# Recognition of a bacterial GntR-family regulator by a minibinder

The target was a bacterial transcriptional regulator of the GntR family.

Target sequence: MNSTLHISQADSRPMYLQIMEQIRARIASGDWAAGRELPSIRALAASVNVSVITVKRAYLELEQEGVIVTRHGKGSFVAESGSTARELQLQKLDEHLRGAADIARQLGLSSDELLGRLRGIYPPVKPR

Starting minibinder sequence: MSYEELAKFARKVLDAFFEGKNEEKMFEEFKKVVEENGYEEQLKVAEEKFEKYMKLKRAGNPELEDEKEEAQNRFLKELIGFAQWLENQ

The two are predicted to dock like this:
């Protein structure tokens, strides 16, 4: 129940990918610690109002990524190596950054111009 | 066929399994394409799990329903792993 995920009907991506992304984000941020038990497939499906099959697919995908582990008869758990989830998210970040850099080169943007655009999207947090 | 095209095909096969529409035919077609492109070794474990699932499905023994479901899950995990491998090439 505390594992509230939000599935957007306005988002064009398949629902199982949205579930995967939100679970990865919670693990990468540390909100879901290594070894934590995930909601059962049925509980999560009810919580976000999607089919059991959709959640099953998301969990199988995450298991194959090494982000979660499933213990027969015991449920699904955040993998003890939290670095795997972080590594996967960093790889995805790098792919997006590479794509942005490729487009910037096609447009003739300088590195500083690209960084300026990134700062507008992801502004720095004020120092403490 | 490029890695990207094979990966898209693998994802269509997975979609078919989760939607329950022509999934067995889709996997048989995919298997032929993978073999034609020389990646049969990378698909071998998925094929073994598929054959185990199909044997349990064809037997239709209700006392083995849990075993059939577990066999299907093991196959799906292997196919997902193959799709992910293709996507990372």
């Amino acid at each position: 129940m505390n594992s509230t995920l939000h599935i957007s009907q306005a988002d064009s991506r398949p629902m199982y990918l949205q579930i995967m992304e939100q679970i990865r984000a919670r693990i990468a941020s540390g909100d879901w610690a290594a070894g934590r038990e995930l909601p059962s497939i049925r509980a999560l499906a009810a919580s976000v109002n999607v089919s059991v099959i959709t959640v099953k697919r998301a969990y199988l995908e995450l298991e194959q990524e090494g982000v979660i582990v499933t213990r027969h008869g015991k449920g699904s758990f955040v993998a003890e190596s939290g670095s795997t989830a972080r590594e996967l998210q960093l790889q995805k970040l790098d792919e997006h950054l590479r794509g942005a850099a490729d487009i910037a080169r096609q447009l003739g943007l300088s590195s500083d111009e690209l960084l300026g655009r990134l700062r507008g999207i992801y502004p720095p947090v004020k120092p403490r | 066929m490029s890695y990207e095209e094979l990966a898209k095909f693998a994802r269509k096969v997975l979609d078919a399994f989760f939607e329950g529409k022509n999934e067995e035919k889709m996997f048989e077609e995919f298997k032929k394409v993978v073999e034609e492109n020389g990646y049969e070794e990378q698909l071998k474990v998925a094929e073994e799990k598929f054959e185990k699932y199909m044997k349990l499905k064809r037997a239709g023994n209700p006392e083995l329903e849990d075993e059939k479901e577990e066999a299907q899950n093991r196959f799906l995990k292997e196919l997902i792993g193959f799709a992910q491998w293709l996507e990372n090439q």

No experiment stands behind the structures or binding outcomes described here; all were computed predictions.

## Binder helix 4 and its surroundings

The first design swapped L to V at position 79, in helix 4 of the binder, and gave a predicted gain. Neither side chain held a contact with the target, but binder Q84 acquired a hydrogen bond to the backbone of target E61. The smaller valine may have acted indirectly, by changing how the helix settled. This became the working design.

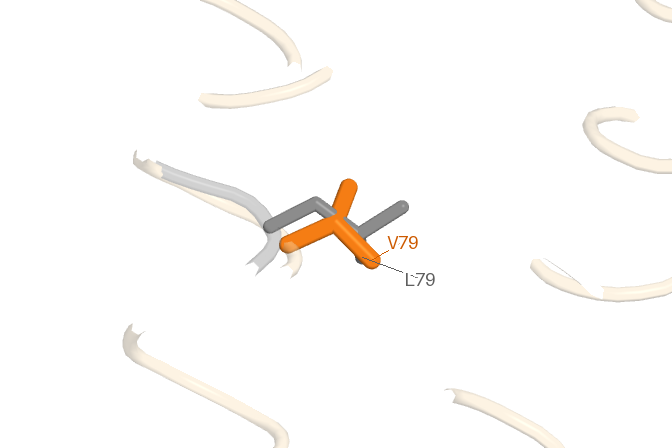
The L to V swap at position 79, with the old side chain gray and the new one orange; target residues, blue in close-ups, are too distant to appear here. Only one of the repeated predictions is pictured each time, with dashes for its possible hydrogen bonds; the description keeps to bonds found in a majority of the models.

Swapping E to K at position 28 in helix 2, R to K at position 58 in helix 3 and Q to K at position 72 in helix 4 brought a predicted loss. Binder Q72 had grazed target K56, whereas none of the new lysines engaged the target. Added positive charge may have been unwelcome near target K56 and R57, but the contacts explained little. The swaps were dropped.

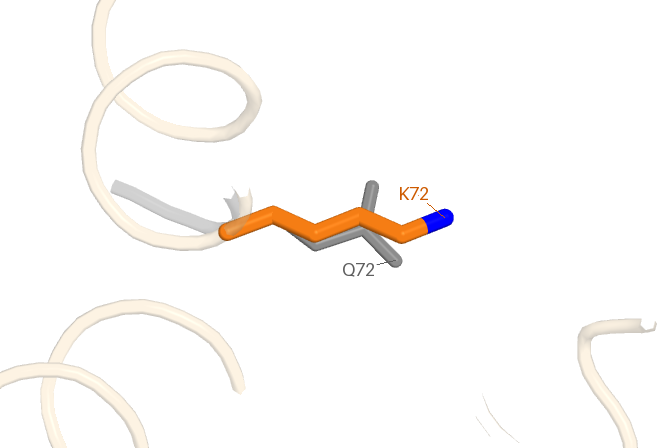
The Q to K swap at position 72, with the old binder laid onto the new pose and no target residue near enough to draw.

With K to S at position 77, in helix 4, predicted binding was essentially unchanged. The lysine had lain against target L60 and Q64 and formed a salt bridge with target E63, while serine kept only the Q64 contact. Exposed salt bridges often repay little more than the cost of displacing water, which could explain why this one seemed dispensable. The working design stayed as it was.

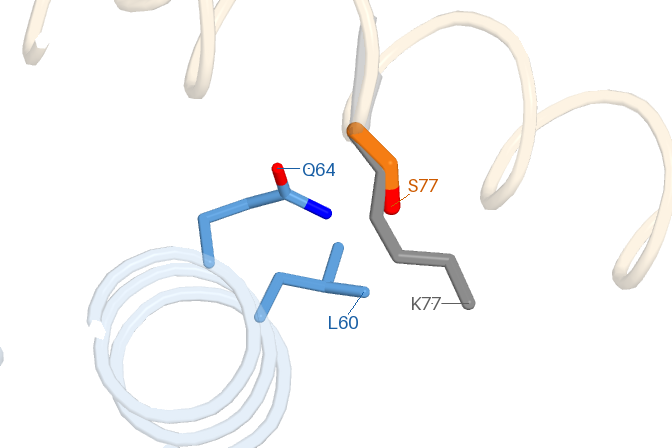
The K to S swap at position 77 beside target L60 and Q64, with the old binder laid onto the new pose.

The next design combined K to R at position 77, I to N at position 80 and Q to L at position 84, all in helix 4, for a large predicted loss. The complex could no longer be modelled reliably. Previously, binder K77 had paired with target E63, binder I80 had rested against target L60, E61 and Q64, and binder Q84 had hydrogen-bonded to target E61. Making a packing residue polar and a hydrogen-bonding residue nonpolar plausibly mismatched both sites, although no single swap could be blamed. None was kept.

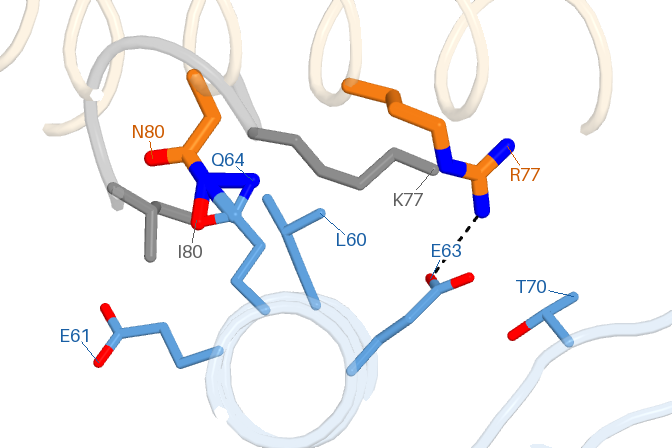
The swaps of K to R at position 77 and I to N at position 80, with target L60, E61, E63, Q64 and T70.

## Binder helix 1, opposite target R57 and E61

In helix 1, R to L at position 11 produced a large predicted loss. The arginine had formed a salt bridge with target E61, despite lying close to the like charge of target R57. Leucine could supply neither charge nor side-chain hydrogen bonds, and the binder's placement became uncertain. The bridge appeared to be worth more than any relief from repulsion, and arginine stayed.

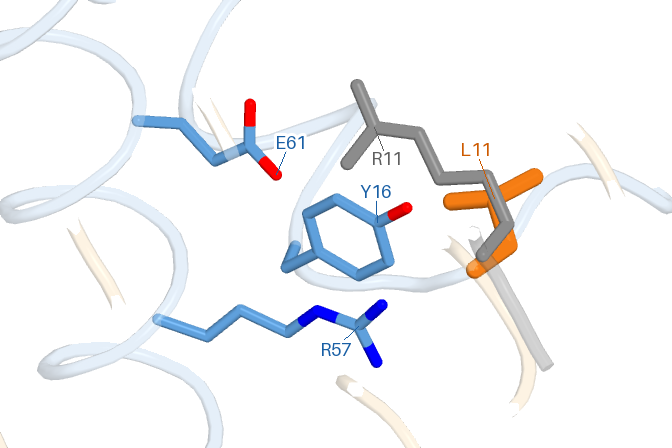
The R to L swap at position 11 near target Y16, R57 and E61, with the variant laid onto the earlier pose.

One turn along the helix, D to Y at position 15 led to a large loss in predicted binding. Binder D15 had made a salt bridge with target R57, and with tyrosine no dependable binding arrangement emerged. The missing negative charge, the bulk of the ring or both could have been responsible. The working design retained aspartate.

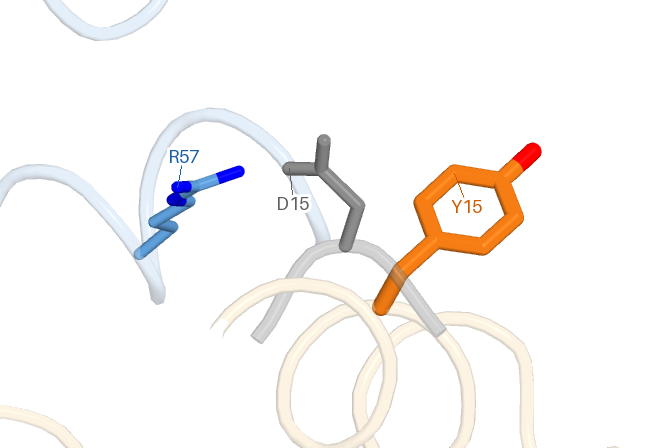
The D to Y swap at position 15, with target R57.

Swapping F to L at position 17, also in helix 1, yielded a predicted gain. Neither residue was in sustained contact with the target, so the interface contacts offered no explanation; an adjustment of the binder's own packing was one possibility. L17 joined V79 in the working design.

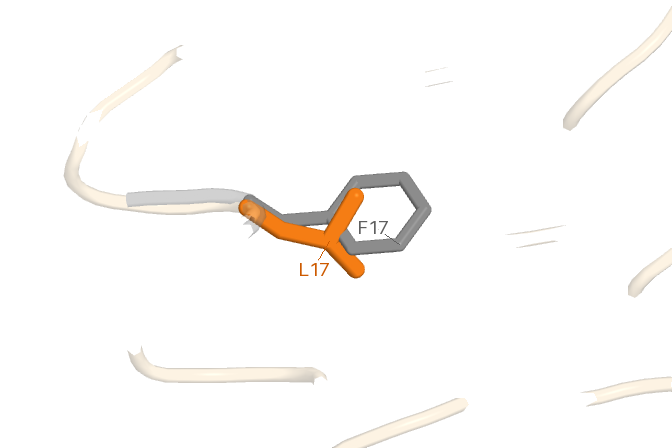
The F to L swap at position 17, with no target residue close enough to draw.

## Across the face of helices 1 and 4

A design carrying K to E at position 12 in helix 1, with E to W at position 70 and K to S at position 77 in helix 4, registered a predicted gain. Binder position 12 remained clear of the target. Where binder E70 had only brushed target H72, the broad tryptophan ring lay against both T70 and H72 of the target. Binder S77 kept the packing and backbone hydrogen bond that lysine had made with target Q64 but gave up target L60 and E63, and binder R74 took over the salt bridge to E63.

The wider contact of the tryptophan was an attractive explanation, since the serine swap alone had earlier made little difference. However, neither W70 nor E12 was tested separately, so the gain belonged to the combination. All three swaps entered the working design.

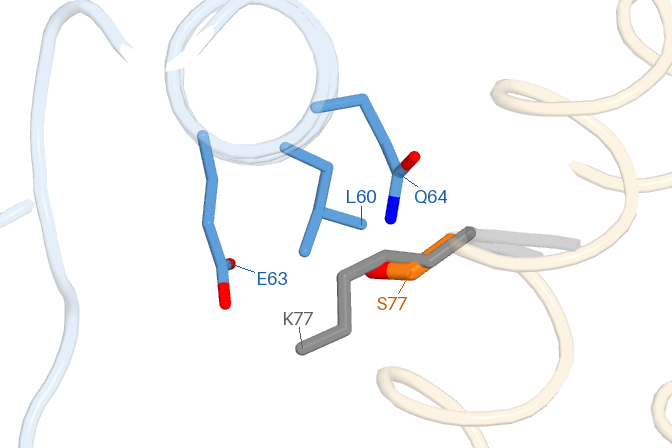
The K to S swap at position 77, with target L60, E63 and Q64.

For L to N at position 14, in helix 1, the result was a large predicted loss. The leucine had made only glancing contact with target R57, yet the variant could not be placed on the target with confidence. So slight a contact hardly accounted for this. Leucine may instead have supported the binder's fold, a role poorly suited to asparagine, which is polar and a weak helix former. The swap was discarded.

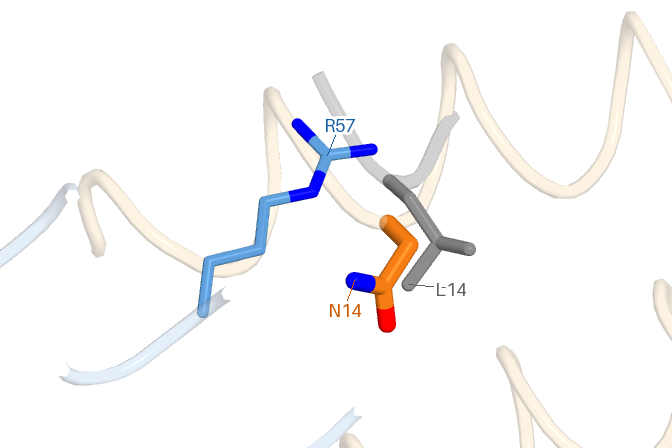
The L to N swap at position 14 near target R57, with the variant laid onto the earlier pose.

Together, R to D at position 11 in helix 1, R to T at position 74 and Q to V at position 84 in helix 4 caused a large predicted loss. Binder D11 paired with target R57 in place of E61, binder T74 lost the bridge to target E63, and binder V84 merely skimmed target Q64, without glutamine's hydrogen bonds to E61. Binder S77 also let go of target Q64. New contacts from binder F18 and Q72 to target K56 evidently did not compensate. Abandoning both target glutamates was a likely cause, though the swaps could not be weighed individually, and the working design stood.

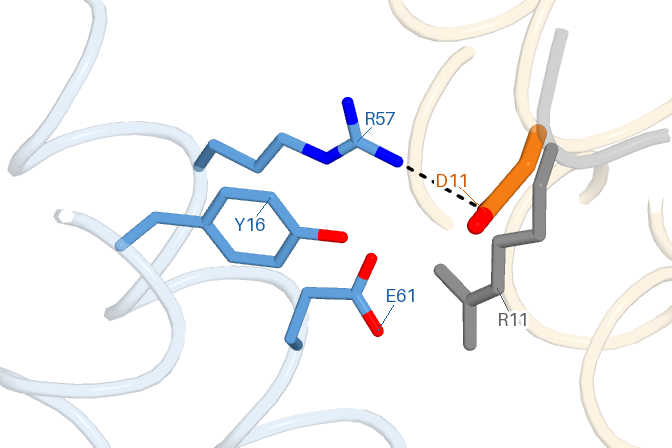
The R to D swap at position 11, with target Y16, R57 and E61.

The swap of L to F at position 76, in helix 4, left predicted binding about level. Both side chains leaned on target L60, and a salt bridge appeared between binder E69 and target K56 without evident benefit. The site seemed to have room for a ring but no need of one, so leucine remained.

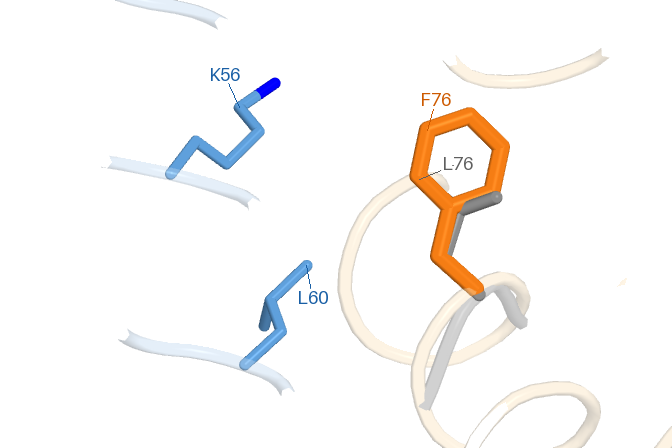
The L to F swap at position 76, with target K56 and L60.

Back in helix 1, R to K at position 11 gave a predicted loss. Lysine preserved the charge but only just reached target R57 and E61, and the salt bridge disappeared. Binder Q84 also lost its hydrogen bond to the backbone of target E61 and its packing with Q64, although binder F18 and W70 picked up target K56 and R71, respectively. Taken with the leucine and aspartate designs, this suggested that positive charge helped here, but that arginine's reach and forked hydrogen-bonding group mattered too. Arginine was kept.

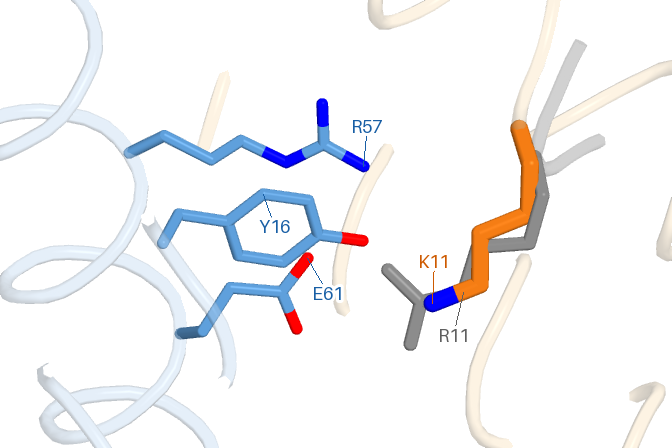
The R to K swap at position 11, with target Y16, R57 and E61.

## The surface around target L60

Combining F to E at position 18 in helix 1 with R to S at position 74 and L to V at position 76 in helix 4 resulted in a large predicted loss. No trustworthy model of the complex remained. Binder F18 had covered target I53, R57 and L60, binder R74 had bridged to target E63, and binder L76 had adjoined target L60. Placing a carboxylate over a largely nonpolar patch was probably costly, but the missing bridge and shorter valine could also have contributed. All three were set aside.

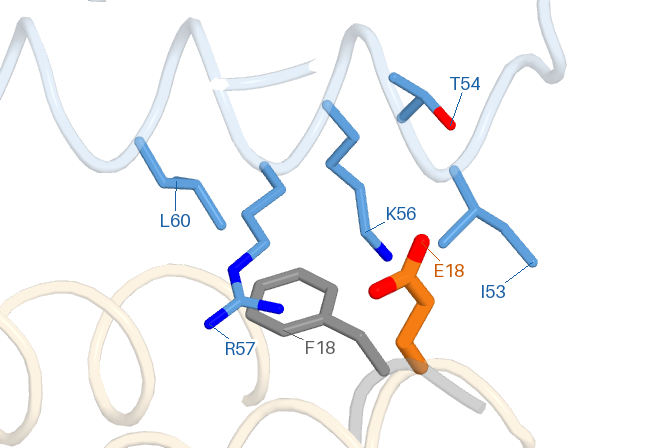
The F to E swap at position 18 among target I53, T54, K56, R57 and L60, with the variant laid onto the earlier pose.

On its own, R to Y at position 74 in helix 4 came out as a predicted loss. Tyrosine found no lasting partner to replace the salt bridge with target E63, and binder S77 lost its backbone hydrogen bond to target Q64. Hydrogen bonds gained from binder W70 to target H72 and from binder Q72 to target K56 did not make up the difference. With lysine gone from binder position 77, R74 may have mattered as the remaining charged partner for target E63. It stayed in the working design.

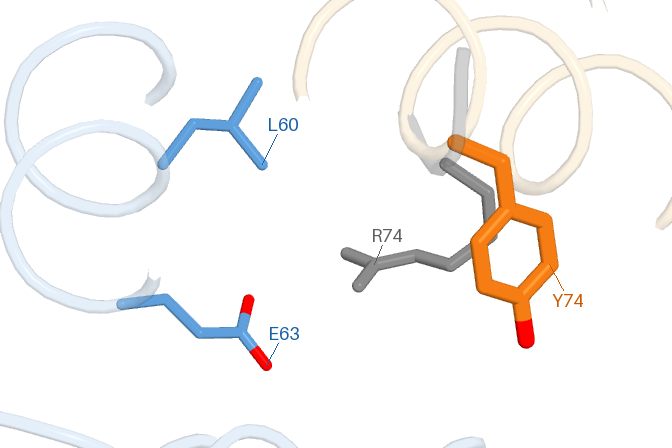
The R to Y swap at position 74, with target L60 and E63.

A design with L to H at position 76, in helix 4, showed neither a clear predicted gain nor a loss. Histidine made only light contact with target K56 and L60. Binder N73 slipped off target L60, while binder S77 exchanged packing against target Q64 for a further hydrogen bond. As with phenylalanine, the result pointed to a tolerant position, and the swap was not adopted.

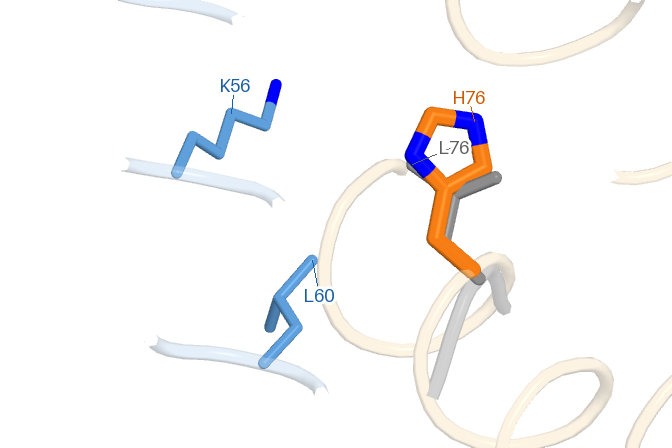
The L to H swap at position 76, with target K56 and L60.

After N to D at position 73, in the same helix, predicted binding hardly moved. Asparagine had hydrogen-bonded to target K56 and touched target L60; aspartate lay against K56 and formed a salt bridge with it, but left L60. The new charge pair and the lost packing may have roughly cancelled. The working design kept asparagine.

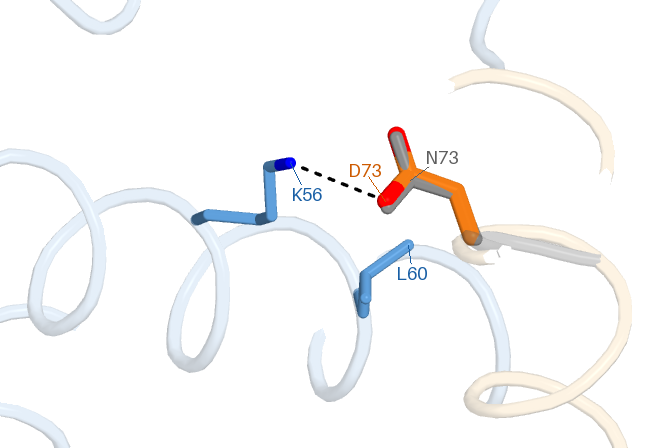
The N to D swap at position 73, with target K56 and L60.

Swapping F to L at position 18 in helix 1, along with W to Y at position 70 and S to Q at position 77 in helix 4, incurred a large predicted loss. Binder L18 still met target I53 and R57 but no longer L60, and binder Y70 retained target H72 but not T70. Binder Q77 settled against target L60 and Q64 and hydrogen-bonded to the L60 backbone. Reduced coverage by the two smaller side chains was a reasonable explanation, although an unfavorable effect of glutamine could not be excluded. The swaps were not carried forward.

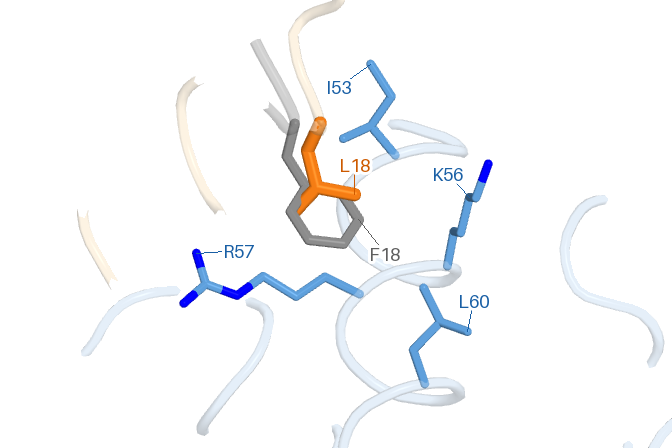
The F to L swap at position 18, with target I53, K56, R57 and L60.

## The interface as a whole

The best design overall carried K to E at position 12, F to L at position 17, E to W at position 70, K to S at position 77 and L to V at position 79. It showed a large predicted gain over the starting minibinder, and its interface was modelled with confidence.

Final minibinder sequence: MSYEELAKFAREVLDALFEGKNEEKMFEEFKKVVEENGYEEQLKVAEEKFEKYMKLKRAGNPELEDEKEWAQNRFLSEVIGFAQWLENQ

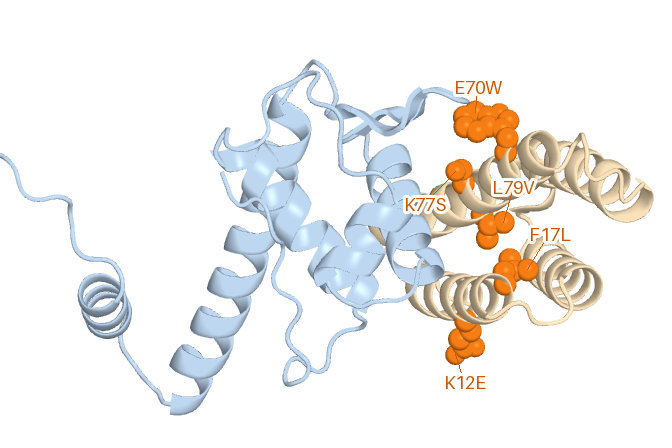
The whole final complex, with the target pale blue, the binder pale orange and the side chains that differ from the start as orange spheres.

The predictions favored a nonpolar center bordered by matched charges and hydrogen bonds. At the center, the aromatic binder F18 covered target I53, R57 and L60, with the aliphatic binder I80 also meeting L60, while the large ring of binder W70 extended the contact to target T70 and H72. Binder Q84 supplied an amide for hydrogen bonding to target E61. Support for these four positions came only from combined swaps.

Single swaps gave firmer support to the charged border: arginine at binder position 11 for target E61, aspartate at 15 for target R57, and arginine at 74 for target E63 once position 77 was serine. Binder positions 73, 76 and 77 tolerated the alternatives tried singly. Leucines at binder positions 14 and 17 and valine at 79 were preferred despite little or no target contact. On these predictions, the changes to avoid were breaking the three salt bridges, even by putting lysine at position 11, making position 14 polar, and combinations that shrank the packing side chains or made them polar.